# Antibody variants against a Bacteroidota four helix bundle protein

The surface covered by this antibody Fv is mostly helical, with a small hydrophobic patch set among charged side chains and an N-terminal loop at one edge. It belongs to a four helix bundle protein from Bacteroidota. All structures and binding changes here were computed, not measured in the lab.

Target sequence: MEKRYDLEERLVQFAGESIKFCNSLGNTFAENHLKGQLIRSACGACLNYGEAQGAESKKDFAHKNGIVLKELKESRSTLKILAYSEFGDVKLRDVLLCETEELCAIFGRIITSARKNLGQ

Starting design: VH: QVQLVQSGAEVKKPGSSVKVSCKASGGTFSDYSISWVRQAPGQGLEYLGWISGSSGTVKYNEKFKGRVTITADKSTSTAYMELSSLRSEDTAVYYCARHNLALFYAEISRWYWGQGTMVTVSS VL: DVVMTQSPLSLPVTLGQPASISCRSSQSLDEPYGKYRFYWFQQRPGQSPRRLIYKVSNRDSGVPDRFSGSGSGTDFTLKISRVEAEDVGVYYCMQFLPGSSTFGQGTKLEIK

Computed backbone of the complex, before any changes:
């Protein structure tokens, strides 16, 4: 049986480590912009997942987890841009990229399962 | 029950390839990752690489990059490790291990190990 | 790659006495993610390995409380407060990073 309460902690840790990664960025306009983007989306994924745990219907649950996935995909894209631009700590950036791939896959499956439960 | 069953022992000649299978049962393959580890006789453990059952992402130990190929078949819940251009020093027991990808979140999933596959490389 | 160096490589211990195994990494495992990715494994004779400790100091389920882990930076320690006969085997430290994980050389624990 898969434990789902641990997923919230995983998202908290992802957001926290993303913030720590941002400390390795410089102060150019591009770096400050990307920092803001990453922090917003990583924290957004965590916060929206918290909201999804309180969903009042199957439709609401699927919708709120869709927002989580959207935020995770934005985080992944931002990290890819940071990687291409060679910004920030290379090892932590690679770790965060790997984690976003895993989280996107997890939430993709959550949404697929939730949509089946809605009778699609 | 979680169980990892590996393919049987193999005897190979130098320069050939070997492909070891690891069938995972008990749970959903896409919820876990598979690592491959080897152990030469009387020696320590050596990490080979990793595949996510979820995302399909594969990462290799740089020492083996170019010689090792890790794949999975989700429909059969089976991971594979293929090592090419075999040498006598590749003689080892090859283990698969199932675990969560735990970059920031390690403590929940236990590691489950296959029984090991002895690969002997001799001329 | 991060090199993990264990000492001692051979550890004979009297039953009921404490044991201590050191592991040193070639690079700091502190921030940004160091303690997340440091493990101790046990391999009993003729068996597959088993994880004992994750994140430096957390025991896996079913691991006796006589096992404890500690450390930071480049220096890590596994302690067994009272060695029992079932503790015979080889102990490995490991830093875990997908694709670049590395093990220490192993410490063989034997009963005198």
């Amino acid at each position: 049986m898969e434990k789902r309460y641990d997923l919230e902690e995983r998202l908290v840790q992802f957001a926290g480590e993303s913030i720590k990664f941002c400390n390795s960025l410089g102060n150019t306009f591009a770096e400050n912009h990307l920092k803001g983007q990453l922090i917003r989306s990583a924290c957004g994924a965590c916060l929206n997942y918290g909201e999804a745990q309180g969903a009042e219907s199957k439709k609401d649950f699927a919708h709120k987890n869709g927002i989580v996935l959207k935020e995770l995909k934005e985080s992944r894209s931002t990290l890819k841009i940071l990687a291409y631009s060679e910004f920030g700590d290379v090892k932590l950036r690679d770790v965060l990229l790997c984690e976003t791939e895993e989280l996107c896959a997890i939430f993709g499956r959550i949404i697929t399962s939730a949509r089946k439960n809605l009778g699609q | 029950q979680v169980q990892l069953v590996q393919s049987g022992a193999e005897v190979k000649k130098p320069g050939s390839s070997v492909k070891v299978s690891c069938k995972a049962s008990g749970g959903t393959f896409s919820d876990y990752s598979i690592s491959w580890v080897r152990q030469a006789p009387g020696q320590g453990l050596e990490y080979l690489g990793w595949i996510s059952g979820s995302s399909g992402t594969v990462k290799y130990n740089e020492k083996f990059k170019g010689r090792v190929t890790i794949t999975a078949d989700k429909s059969t819940s089976t991971a594979y490790m293929e090592l090419s251009s075999l040498r006598s020093e590749d003689t080892a027991v090859y283990y698969c291990a199932r675990h969560n990808l735990a970059l920031f979140y390690a403590e929940i999933s236990r590691w489950y190990w296959g029984q090991g596959t002895m690969v002997t490389v001799s001329s | 790659d991060v090199v993990m160096t264990q000492s001692p490589l051979s550890l004979p211990v009297t039953l009921g006495q404490p044991a201590s195994i050191s592991c040193r990494s070639s690079q700091s495992l502190d921030e940004p993610y160091g303690k997340y990715r440091f493990y101790w494994f046990q391999q009993r004779p003729g068996q597959s390995p088993r994880r004992l400790i994750y994140k430096v100091s957390n025991r896996d389920s079913g691991v006796p409380d006589r096992f404890s882990g500690s450390g930071s930076g480049t220096d890590f320690t596994l302690k067994i407060s009272r060695v029992e006969a079932e503790d015979v085997g080889v102990y490995y430290c490991m830093q875990f990073l997908p694709g670049s994980s590395t093990f220490g050389q192993g410490t063989k624990l034997e009963i005198k």

Numbering is sequential along each chain, not by an antibody scheme. At the start, CDR-H3, CDR-L1 and CDR-L3 covered the patch, made of target L92, V95, L96 and C98, while CDR-H1 and CDR-H2 faced target E102 and R109. Each mutant was built on and compared with the template, the best design so far.

Mutant 1. The predicted binding outcome for heavy W50N + heavy N100W was a loss. Heavy W50 had rested against target C98 and E102, while heavy N100 had no lasting contact. The mutant could not be placed reliably, and either removing one large ring or adding another may have been responsible.

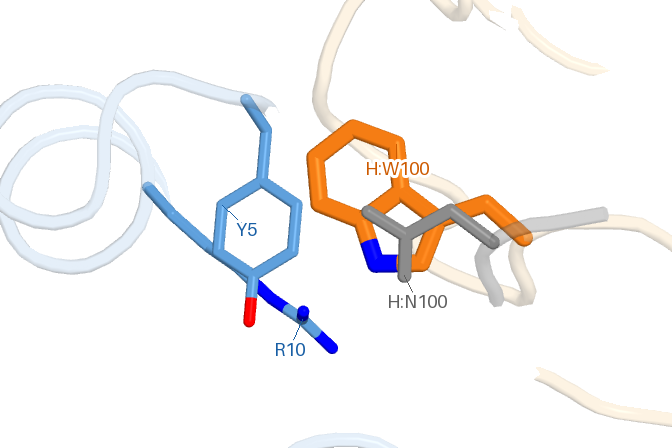
Heavy N100W near target Y5 and R10, with the old side chain gray, the new one orange and target residues blue. Here and below, any dashes link polar atoms that lie close in one sampled model; a bond that most other predictions lack is treated as absent in the text.

Mutant 2. Light P32S was expected to raise affinity for the target. The proline had leaned on target L92, whereas serine hydrogen-bonded to target E17 and K20, and heavy F104 picked up the L92 contact. A hydroxyl probably suited this charged rim of the patch. The mutant became the template.

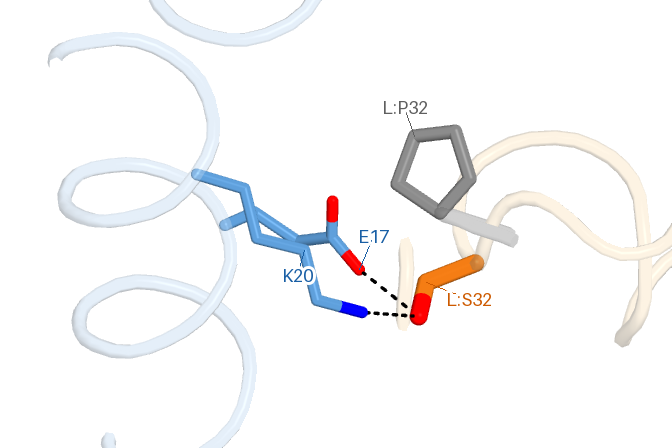
Light P32S near target E17 and K20, with the old binder laid onto the new pose.

Mutant 3. Introducing heavy L103K gave a steep decline in predicted binding. The leucine had nestled against target C98 and E99. No dependable pose emerged with lysine, whose charge may have been costly to bury even beside a glutamate.

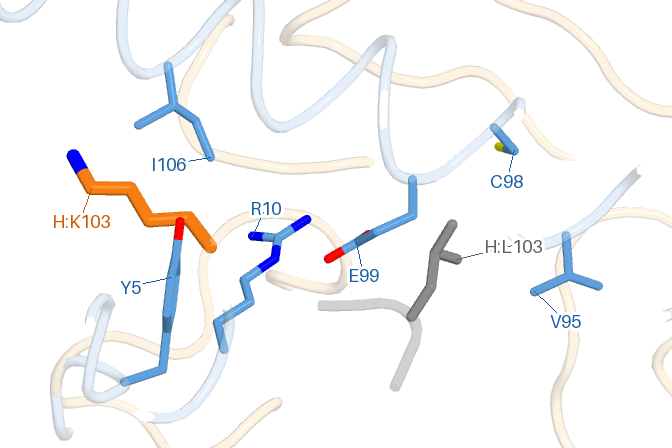
Heavy L103K laid onto the earlier pose, near target V95, C98 and E99.

Mutant 4. Next came heavy S54V + heavy N100Y + heavy L103P, modelled as a tighter binder than the template. Heavy position 54 traded a hydrogen bond to target R109 for nonpolar contact with target I106. The tyrosine only grazed target E2, and the proline gave up leucine's contacts. All three were kept, though this comparison could not divide the credit.

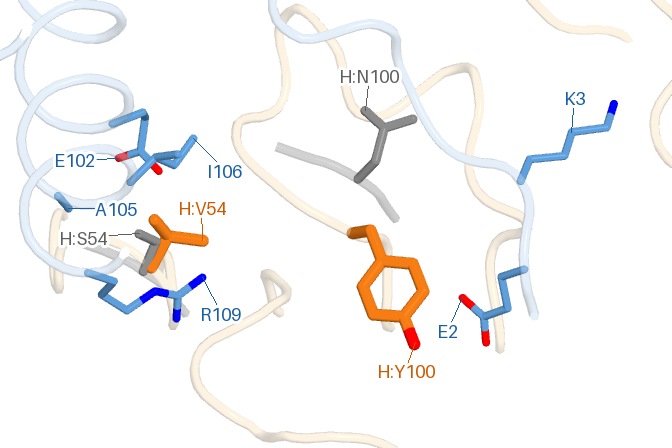
Heavy S54V and N100Y near target E2, I106 and R109.

Mutant 5. For heavy S55L + light Y33H + light S61R, the computed outcome was a large loss. Heavy S55 had touched target E101 and hydrogen-bonded to target E102, light Y33 had brushed target E17, and light S61 had no stable partner. Losing the heavy serine's hydroxyl is a plausible cause, but the pose was uncertain and no mutation was isolated.

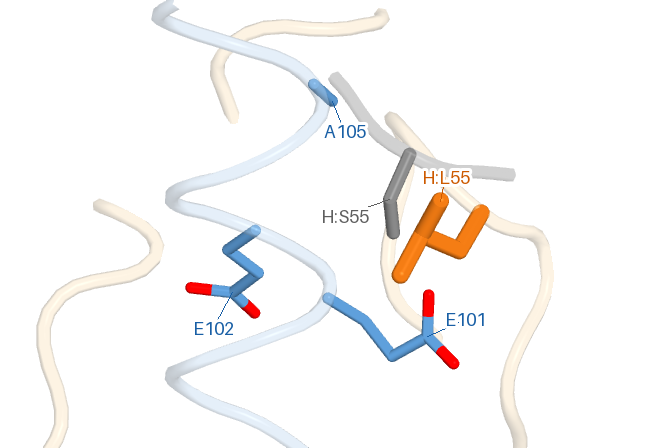
Heavy S55L near target E101, E102 and A105.

Mutant 6. Heavy V54S was expected to lower affinity sharply. It removed the valine lying against target I106 and left no trustworthy pose. Serine had been workable here earlier, so the other mutations of mutant 4 seem to have made the interface reliant on valine.

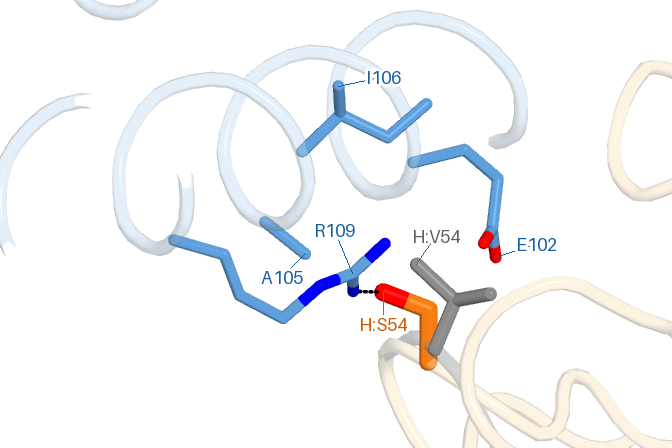
Heavy V54S near target E102, I106 and R109.

Mutant 7. Introducing heavy Y105F brought an improvement in predicted binding. Tyrosine had lain against target R10 and Q13. Phenylalanine met target Y5, E9 and Q13, with a backbone hydrogen bond to the last, while light S32 lost packing against target K20. Shedding the hydroxyl perhaps let the ring settle more snugly. This became the template.

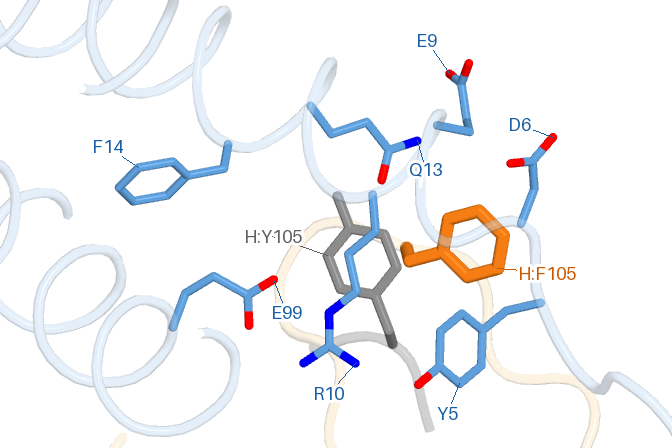
Heavy Y105F near target Y5, E9, R10 and Q13.

Mutant 8. With heavy V54Y, the result was a far looser predicted binder. The valine, by now resting on target E102, sat close to the helix. Tyrosine may have been too bulky there, although no reliable pose confirmed a clash.

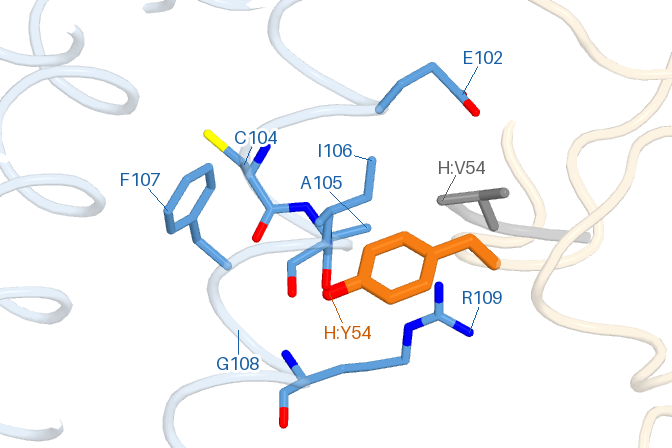
Heavy V54Y laid onto the earlier pose, near target E102, A105, I106 and R109.

Mutant 9. The modelled outcome for heavy Y100A + heavy F104L was a wash. Alanine gave up tyrosine's hydrogen bonds to target Y5 and R10 and touched target R4. Leucine kept target E17, V95 and E99, lost L92 and L96, and added F14 and a backbone hydrogen bond to Q13. These exchanges may have balanced out, and the template stayed.

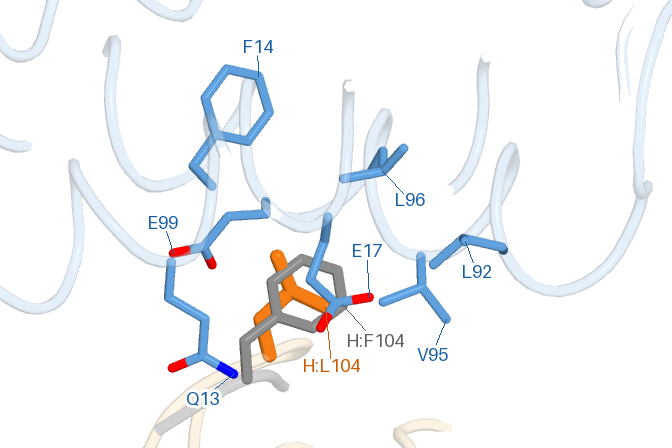
Heavy F104L near target Q13, F14, E17, V95 and E99.

Mutant 10. Heavy V54A was expected to lower affinity. Where valine had pressed against target E102, alanine only skimmed target E102, A105 and R109, and heavy Y100 lost its hydrogen bond to target R10. Alongside serine and tyrosine, this suggested a space suited to a medium-sized nonpolar group.

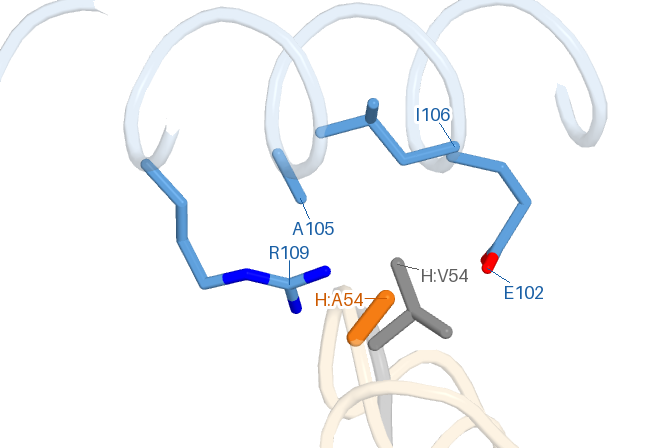
Heavy V54A near target E102, A105 and R109.

Mutant 11. Introducing heavy F104R + light R37F improved predicted binding. Heavy position 104 left the hydrophobic patch for target Q13, its new charge awkwardly close to target K20. Light position 37, previously without a steady partner, just reached target V95. The pose shifted, bringing heavy K59 and L101 against target C98 and heavy S52 into packing contact with target E102. This reseating may explain the gain, and both mutations were kept.

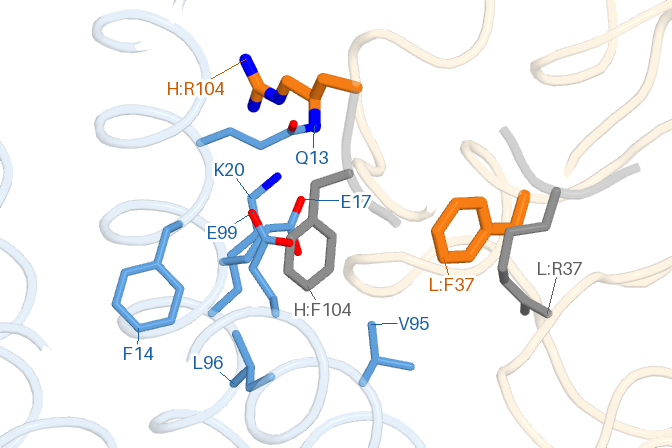
Heavy F104R and light R37F near target Q13, K20 and V95.

Mutant 12. The mutation evaluated was heavy D31W, and it gave a much looser binder in the model. The aspartate had no persistent contact in the template and the mutant's placement was uncertain, so the contacts do not explain the drop.

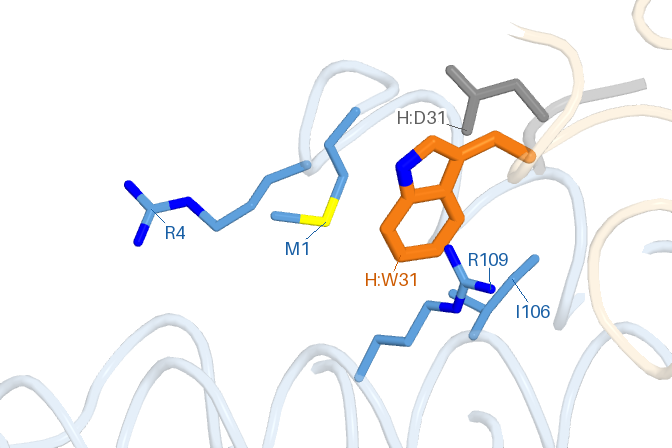
Heavy D31W near target M1, R4, I106 and R109.

Mutant 13. For heavy R104F, the predicted outcome was a draw, and the template stayed. Phenylalanine kept the contact with target Q13, added target E17 and E99, and removed the charge near target K20. Since arginine proved dispensable, light R37F probably supplied the gain in mutant 11.

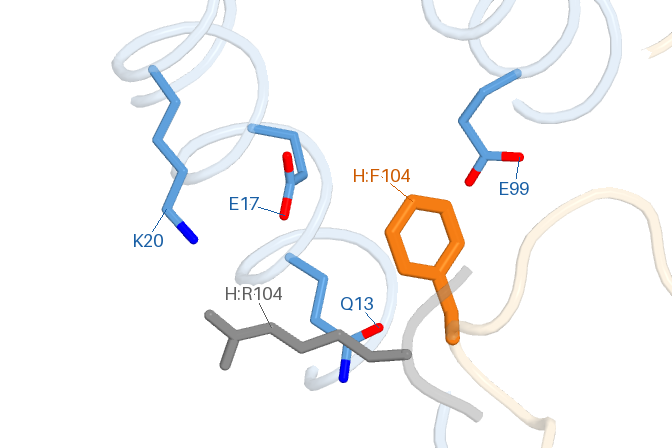
Heavy R104F near target Q13, E17, K20 and E99.

Mutant 14. Heavy S30Q + heavy S52R + heavy K59Q was expected to lower affinity greatly. Heavy S30 had hydrogen-bonded to target R109 through its backbone, heavy S52 had hydrogen-bonded to target E102, and heavy K59 had formed a salt bridge with target D94. No convincing pose remained. Crowding by arginine or the missing salt bridge could be responsible, but the effects were not separated.

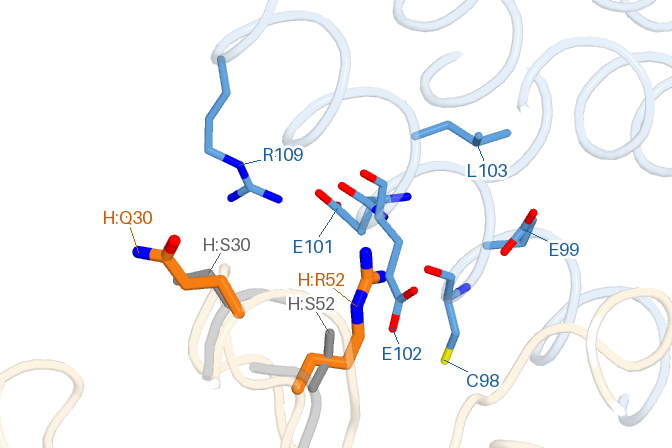
Heavy S52R and S30Q laid onto the earlier pose, near target E102 and R109.

The best design overall was mutant 11, with a confidently modelled interface and far better predicted binding than the start. It carried heavy S54V, N100Y, L103P, F104R and Y105F, plus light P32S and R37F.

Final design: VH: QVQLVQSGAEVKKPGSSVKVSCKASGGTFSDYSISWVRQAPGQGLEYLGWISGVSGTVKYNEKFKGRVTITADKSTSTAYMELSSLRSEDTAVYYCARHYLAPRFAEISRWYWGQGTMVTVSS VL: DVVMTQSPLSLPVTLGQPASISCRSSQSLDESYGKYFFYWFQQRPGQSPRRLIYKVSNRDSGVPDRFSGSGSGTDFTLKISRVEAEDVGVYYCMQFLPGSSTFGQGTKLEIK

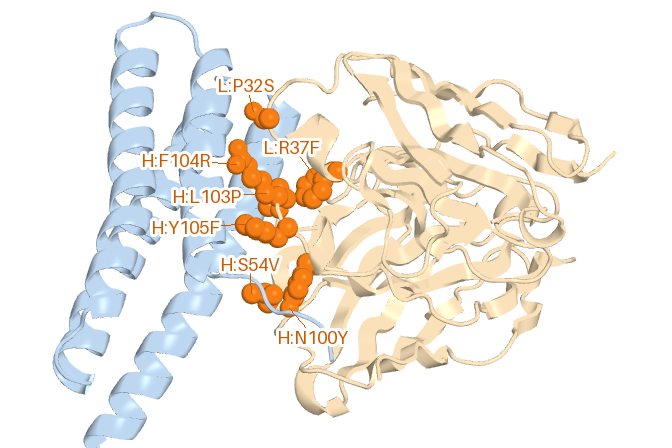
The final complex, target pale blue and binder pale orange, with side chains that differ from the start as orange spheres.

Against this target, the predictions favor nonpolar cover for the patch, with light Y33 over target L92, V95 and L96, and heavy W50, heavy L101 and light P98 around target C98. The favored design lines the rim with polar partners: serines at light 32 and heavy 52 for target E17 and E102, and lysine at heavy 59 for target D94.

The clearest predicted preferences are that light 32 serine, valine at heavy 54 against target E102 and I106, and phenylalanine at heavy 105 beside target Y5. Phenylalanine at light 37 probably helps, while heavy 104 tolerates quite different side chains. The predictions argue against a tiny or bulky residue at heavy 54, lysine at heavy 103 and tryptophan at heavy 31. Replacing heavy W50, S52, S55 or K59 also looks risky, though each was changed only alongside other mutations.